# Shaping a minibinder for Imperialibacter glyoxalase

The target was glyoxalase from Imperialibacter.

Target sequence: MKHIFSILAASLIFCAGSFAQSAQKLPPLSFDHYALYVKDMNVSAKFYMKALGLKEMDCPIKDGRHRWFYLGNGQELHIIQGDNSKIQMEKNMHICLHTTDIKPYMKHLNEVGIPFESWQGKPGESNVRIDGASQIYIVDPDGYWVEINDANTK

Starting binder sequence: MHLELLSQRIFQRVDDDGDYIIYIKVSIYKDDDGNIILTITIWFGGKIVFYIEIDLSDDDDDDDD

The predicted pose of the binder on its target:
């Protein structure tokens, strides 16, 4: 899996100036943003700023229901307020955020009193995935799961 | 050993600042051997106050019944 992704990424970089030349090749995609549908956007916003240190950005939508945050590399987290009472929360469904070192996050989460756990649910622990990445999980005020990992190159 | 999450219920209450007041999680996992594992986590006032793992399959594999 990793070798295939590395080859594809290198091929896309190599072809950056050539993408418009191939009618058969779709332009590359990249991650843009993740949106969360939450009961109270102000509670959620405070949570994400406190738990993850996210910086809020100006939101161009001015309907009183949107708050947006930077995730780095032009990527964003969008908090959208509404009735989410019918959404089923599931740990297998989670946003996954990369960092170079999860230990400062583990220390920070302990200091601010936000629970985190391994995939196995062991409180205050991380685990190592089969691919060697270390990971932790938190749950937000609505029950949405967030993974933080150091899945980078080996 | 990989764990498959089969079921999970979370009760949580946060204050207006996003700080956890209480967090209770009950989860059911299945391991690669088919064992069913129940976990219960209670986090209160920013601290873990209770955690347990219960292997629910051990007694059911025996034919003591």
């Amino acid at each position: 899996m990793k070798h295939i992704f590395s080859i594809l990424a290198a091929s896309l970089i190599f072809c950056a100036g050539s993408f418009a030349q191939s009618a058969q090749k779709l332009p590359p995609l990249s991650f843009d943003h993740y949106a969360l549908y939450v009961k109270d956007m102000n509670v959620s916003a405070k949570f994400y700023m406190k738990a993850l240190g996210l910086k809020e950005m100006d939101c161009p939508i001015k309907d009183g229901r949107h708050r947006w945050f930077y995730l780095g590399n032009g990527q964003e987290l969008h908090i959208i307020q509404g009735d989410n009472s019918k959404i089923q929360m599931e740990k297998n469904m989670h946003i996954c955020l990369h960092t170079t070192d999860i230990k400062p996050y583990m220390k920070h989460l302990n200091e601010v009193g936000i629970p985190f756990e391994s995939w196995q649910g062991k409180p205050g622990e991380s685990n190592v995935r089969i691919d060697g990445a270390s990971q932790i999980y938190i749950v937000d005020p609505d029950g949405y799961w967030v993974e933080i990992n150091d899945a980078n190159t080996k | 050993m990989h764990l498959e999450l089969l079921s999970q219920r979370i009760f949580q209450r946060v204050d207006d600042d996003g700080d956890y007041i209480i967090y209770i999680k009950v989860s059911i996992y299945k391991d690669d051997d088919g064992n069913i594992i129940l976990t219960i986590t209670i986090w209160f006032g920013g601290k873990i106050v209770f955690y347990i793992e219960i292997d629910l399959s051990d007694d059911d594999d025996d034919d003591d019944d």

The structures and binding effects described here, however plausible, were computed and not measured.

## The sheet facing target Lys122 and Val139

Lysine in place of binder Glu53 scored below the starting design, which served as the template, the best design so far. Glu53, on the binder's fourth strand, had formed a salt bridge with target Lys122. The mutant could not be placed reliably, probably because an attractive pair had become two positive charges.

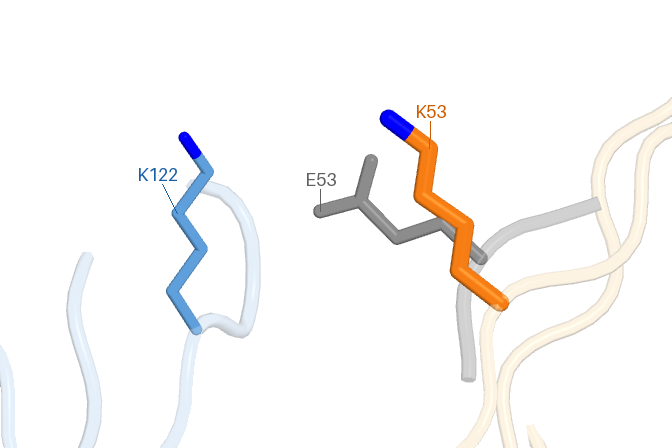
Lysine in place of Glu53 beside target Lys122, with the old side chain gray, the new one orange and the target blue. Only one of the repeated predictions is pictured each time, with dashes for its possible hydrogen bonds; some don't hold up in repeat predictions, and the text doesn't count them.

Isoleucine in place of Gln12 was predicted to boost binding. On the first strand, glutamine had hydrogen-bonded to the backbone of target Asp140 and Pro141, whereas isoleucine rested against target Val139. Covering this nonpolar side chain may have been worth more than hydrogen bonds that water can also supply. Binder Leu5 also gained contact with target Trp119, and binder Tyr23 a hydrogen bond to target Glu117. This mutant became the template.

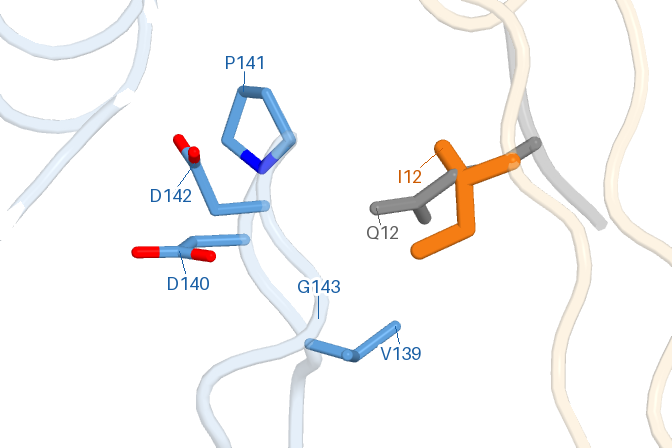
Isoleucine in place of Gln12, near target Val139, Asp140 and Pro141.

A mutant with methionine in place of Leu3, tryptophan in place of Tyr23 and isoleucine in place of Lys25 scored below the template. Methionine preserved leucine's contacts, and both second-strand replacements kept their packing. However, target Glu117 lost its hydrogen bond from Tyr23 and its salt bridge with Lys25. Depriving that carboxylate of both partners was a likely cost.

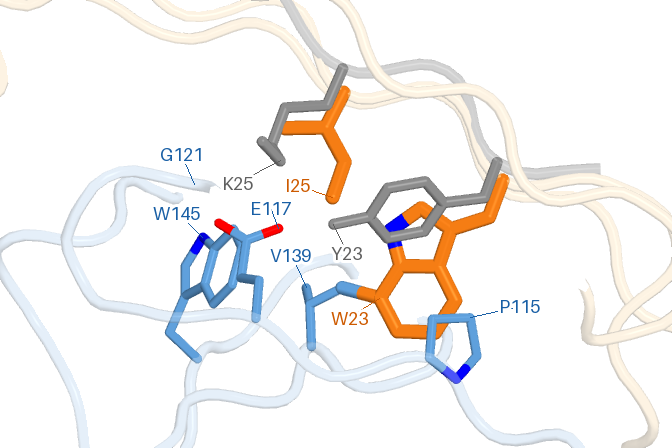
Tryptophan in place of Tyr23 and isoleucine in place of Lys25, around target Pro115, Glu117 and Trp145.

Together, phenylalanine in place of Gln8, methionine in place of Tyr51 and arginine in place of Glu53 were predicted to diminish binding sharply. Gln8 had hydrogen-bonded to target Trp145, and Tyr51 had lain against target Lys122 and Pro123. No dependable complex emerged. A positive charge facing Lys122 was again suspect, though any of the changes could have contributed.

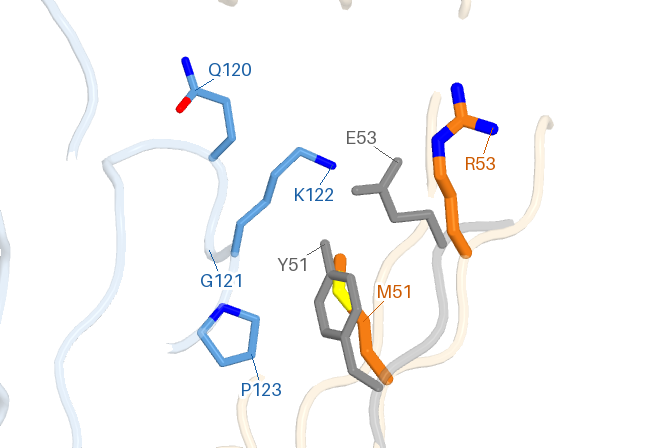
Methionine in place of Tyr51 and arginine in place of Glu53, overlaid on the template's pose near target Lys122 and Pro123.

## Around target Trp119 and Trp145

With glutamate in place of Gln8, tryptophan in place of Tyr29 and tyrosine in place of Trp43, the binder scored above the template. Glu8 retained the hydrogen bond to target Trp145. Trp29 traded a hydrogen bond to the backbone of target Trp119 for packing against that residue, a role that suits a broad indole ring. Tyr43 stayed on target Pro115 but gave up the neighboring Gly113 and Ile114. No change could be credited individually, and all three entered the template.

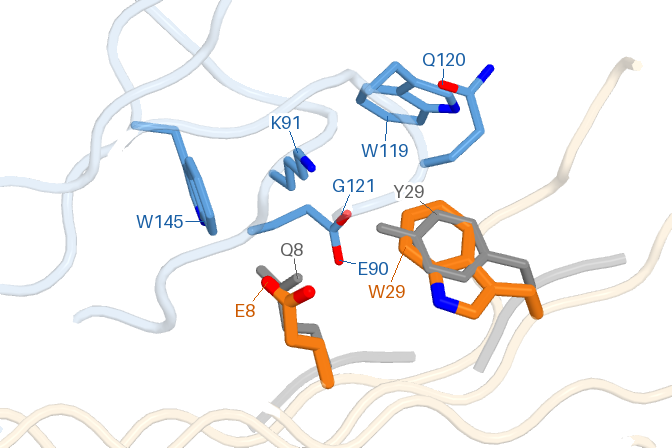
Tryptophan in place of Tyr29 and glutamate in place of Gln8, with target Trp119, Gln120 and Trp145.

Arginine in place of Lys25 scored far below this template. Lysine had paired with target Glu117 while leaning on target Trp145, and the mutant had no trustworthy bound arrangement. Since the charge was conserved, arginine's larger, flatter end may have fitted poorly.

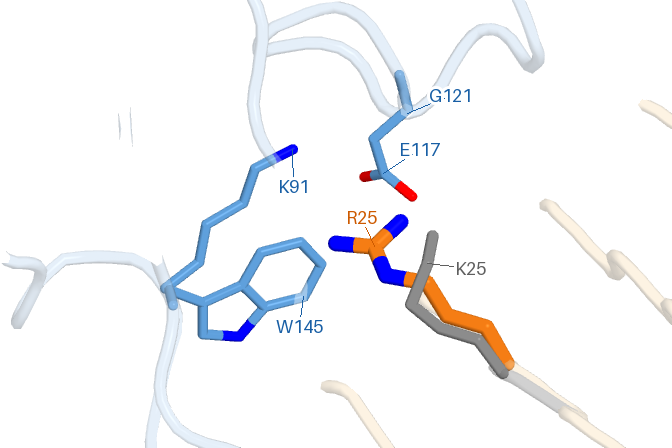
Arginine in place of Lys25, among target Lys91, Glu117 and Trp145.

Predicted binding diminished greatly with arginine in place of Glu8. Glutamate had accepted a hydrogen bond from target Trp145, which arginine's side chain cannot do. Repulsion from nearby target Lys91 was also possible, but the mutant's placement was too uncertain to tell.

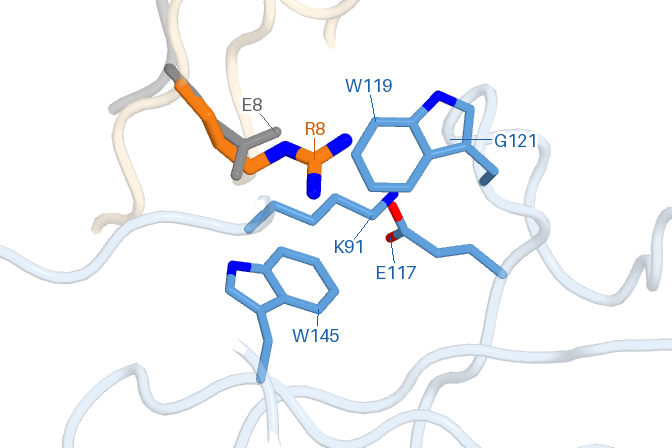
Arginine in place of Glu8, superimposed on the template's pose near target Lys91 and Trp145.

Arginine in place of Lys25, now with leucine in place of Ile48 and asparagine in place of Asp65, scored below the template. Arg25 kept lysine's partners but brought its charge close to target Lys91, suggesting a problem common to both Arg25 mutants. Leu48 still touched target Pro123, and binder position 65 had no lasting contact before or after. The contacts did not clearly explain the milder setback.

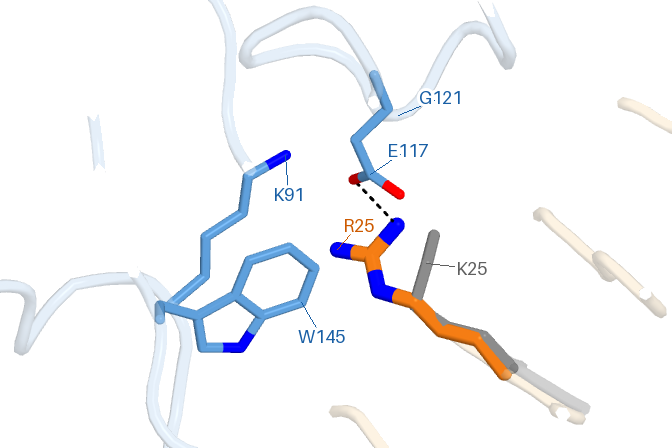
Arginine in place of Lys25 in the combined mutant, with target Lys91, Glu117 and Trp145.

Leucine in place of Glu8, glutamine in place of Asp17 and phenylalanine in place of Tyr51 were predicted to diminish binding severely. The complex could not be modelled with confidence. Leucine's side chain could not hydrogen-bond to target Trp145, and neutral glutamine could not replace Asp17's salt bridge with target Lys46. Either loss, or that of Tyr51's hydroxyl, might have mattered.

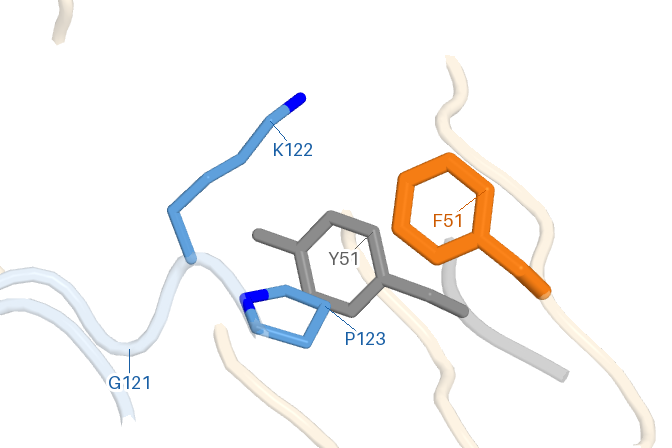
Phenylalanine in place of Tyr51, beside target Lys122 and Pro123.

## The first strand and the loop facing target Lys46

A mutant carrying glutamate in place of Asp16, alanine in place of Gly18, leucine in place of Ile48 and glutamate in place of Asp62 scored above the template. Asp16 and Gly18 had only grazed a target helix. Now Ala18 nestled against its Lys46 and Phe47, while binder Glu16 and Asp17 made backbone hydrogen bonds to its Lys46 and Lys50, respectively. Leu48 kept the same partner and Glu62 had no steady one, so the loop was the likelier, though unproven, source of the gain. All four changes joined the template.

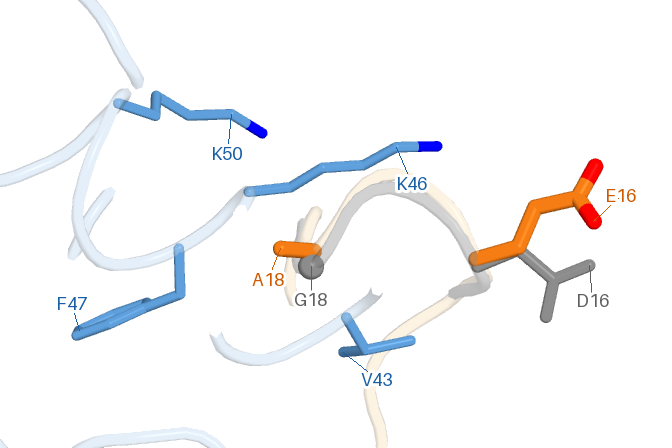
Alanine in place of Gly18 and glutamate in place of Asp16, by target Lys46, Phe47 and Lys50.

Methionine in place of Ile10, leucine in place of Ile12 and valine in place of Tyr20 scored about level with the template, which was retained. Met10 reached target Val139 as Leu12 let go of it. Val20 kept only target Pro115, losing tyrosine's packing with target Phe47 and Ile114 and its hydrogen bond to the Val139 backbone. Binder Glu8's hydrogen bond also disappeared. Methionine may have compensated, or those contacts were worth less than they looked.

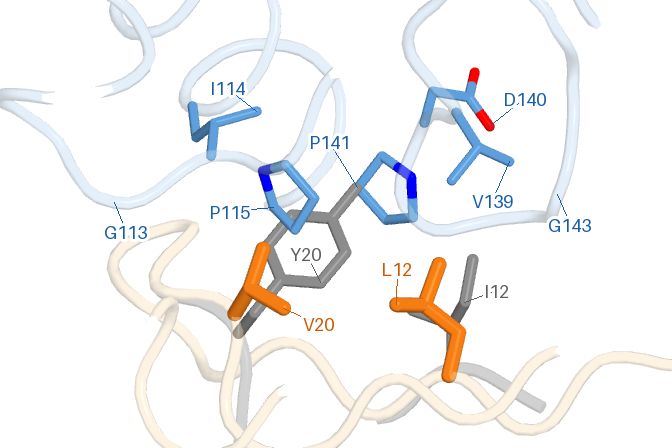
Valine in place of Tyr20 and leucine in place of Ile12, near target Pro115, Val139 and Pro141.

Combining asparagine in place of Glu8, serine in place of Asp15 and valine in place of Glu16 greatly diminished predicted binding. None of the new residues held steadily to the target, and the binder shifted. Its Leu3 and Leu5 lost their partners, while its Arg9 and Phe11 met target Trp145 and Val139. These new contacts probably reflected a displaced first strand.

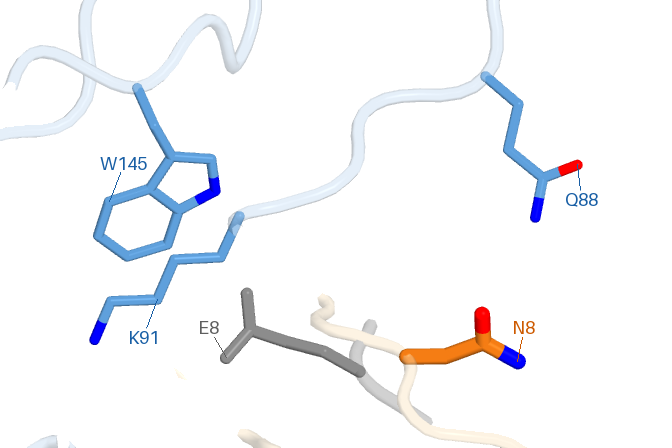
Asparagine in place of Glu8, with target Gln88, Lys91 and Trp145.

Valine in place of Glu16, tryptophan in place of Tyr20 and asparagine in place of Lys25 scored far below the template. With no reliable structure, the cause stayed open. Short, neutral asparagine could not sustain the salt bridge to target Glu117, and the other changes may have disturbed the loop beside target Lys46 and Phe47.

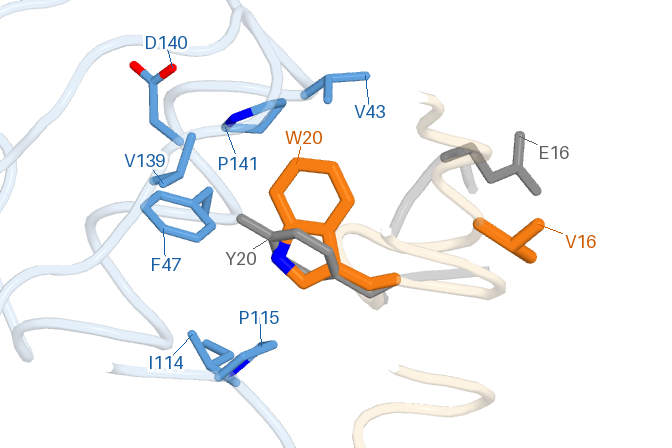
Tryptophan in place of Tyr20 and valine in place of Glu16, near target Val43, Phe47 and Pro115.

Tryptophan in place of Ala18 was predicted to diminish binding steeply. It kept alanine's partners, reached target Pro141 and made a backbone hydrogen bond to target Lys50. Yet binder Val14 lost Pro141, binder Asp17 its salt bridge with target Lys46, and binder Tyr20 its contact with target Phe47. The bulky ring apparently made room at its neighbors' expense.

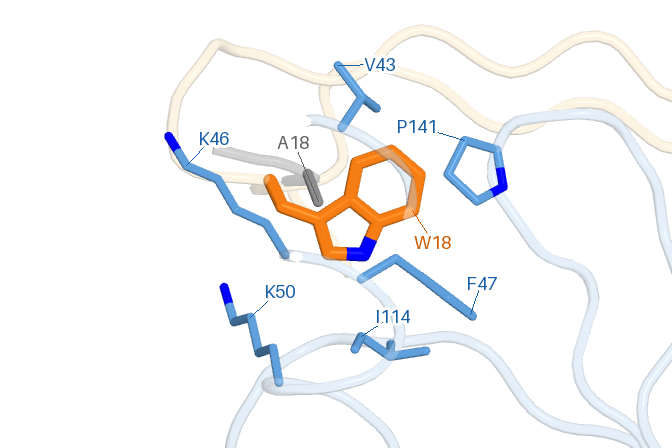
Tryptophan in place of Ala18, among target Lys46, Phe47, Lys50 and Pro141.

## Packing near target Lys91, Trp119 and Pro123

The mutant with alanine in place of Leu5, tyrosine in place of Glu8, leucine in place of Glu16 and methionine in place of Tyr51 scored far below the template. Its position on the target was unresolved. Alanine probably lacked Leu5's reach toward target Lys91, but that could not be separated from the loss of two negative charges and Tyr51's ring.

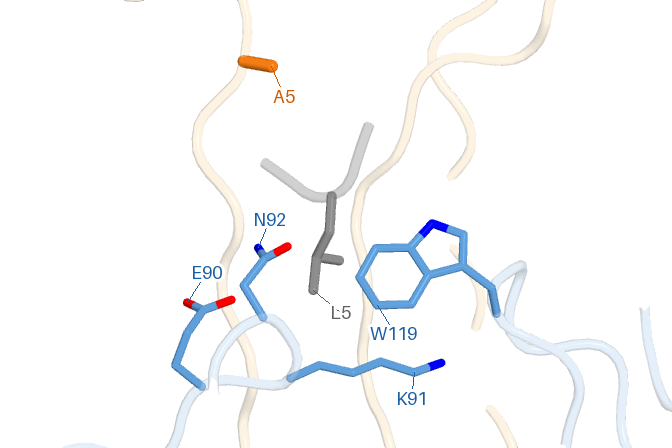
Alanine in place of Leu5, laid over the template's pose near target Lys91 and Trp119.

Leucine in place of Val14, glutamine in place of Trp29 and isoleucine in place of Tyr51 were predicted to diminish binding greatly. In the template, Val14 had touched target Pro141, Trp29 target Trp119 and Gln120, and Tyr51 target Lys122 and Pro123. No convincing complex appeared, perhaps because two broad aromatic surfaces were removed at once.

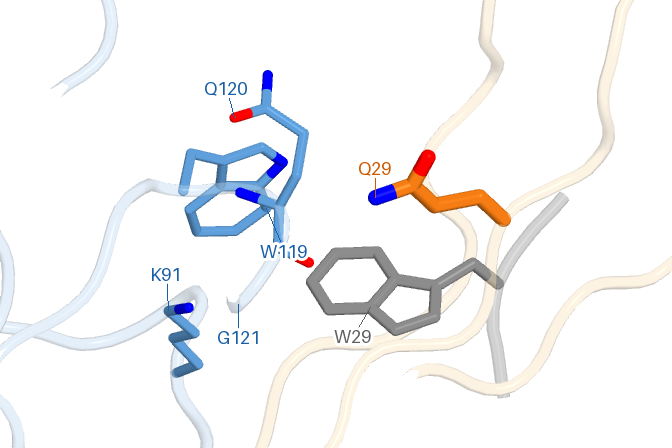
Glutamine in place of Trp29, overlaid on the template's pose beside target Trp119 and Gln120.

## The interface as a whole

The best design was the template carrying the changes to Glu8, Ile12, Glu16, Ala18, Trp29, Tyr43, Leu48 and Glu62. It scored far above the starting binder.

Its sequence: MHLELLSERIFIRVDEDADYIIYIKVSIWKDDDGNIILTITIYFGGKLVFYIEIDLSDDDDEDDD

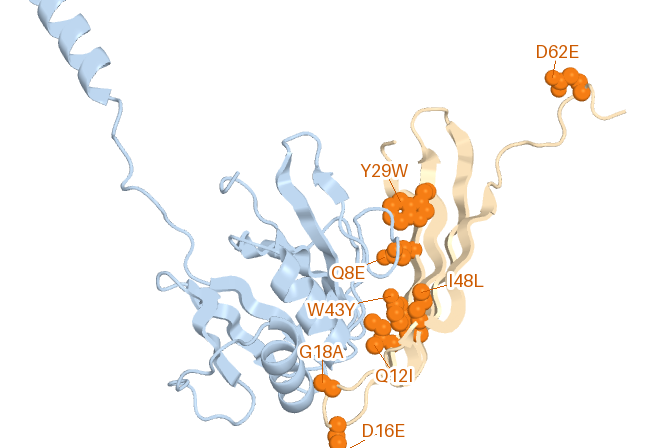
The final complex, with the target pale blue, the binder pale orange and side chains that differ from the start as orange spheres.

The predictions favored nonpolar packing framed by complementary charges. For packing, they favored isoleucine at binder position 12 against target Val139 and, on evidence from combined changes, aromatic rings at 29 and 51 against target Trp119 and Pro123. Small alanine suited position 18, within an acidic loop facing target Lys46 and Lys50.

For polar contacts, they favored binder Glu53 opposite target Lys122, binder Lys25 and Tyr23 at target Glu117, and glutamate or glutamine at position 8 beside target Trp145. They argued against positive charge at binder positions 8 and 53, a bulky ring at 18, and replacing Lys25, even with arginine.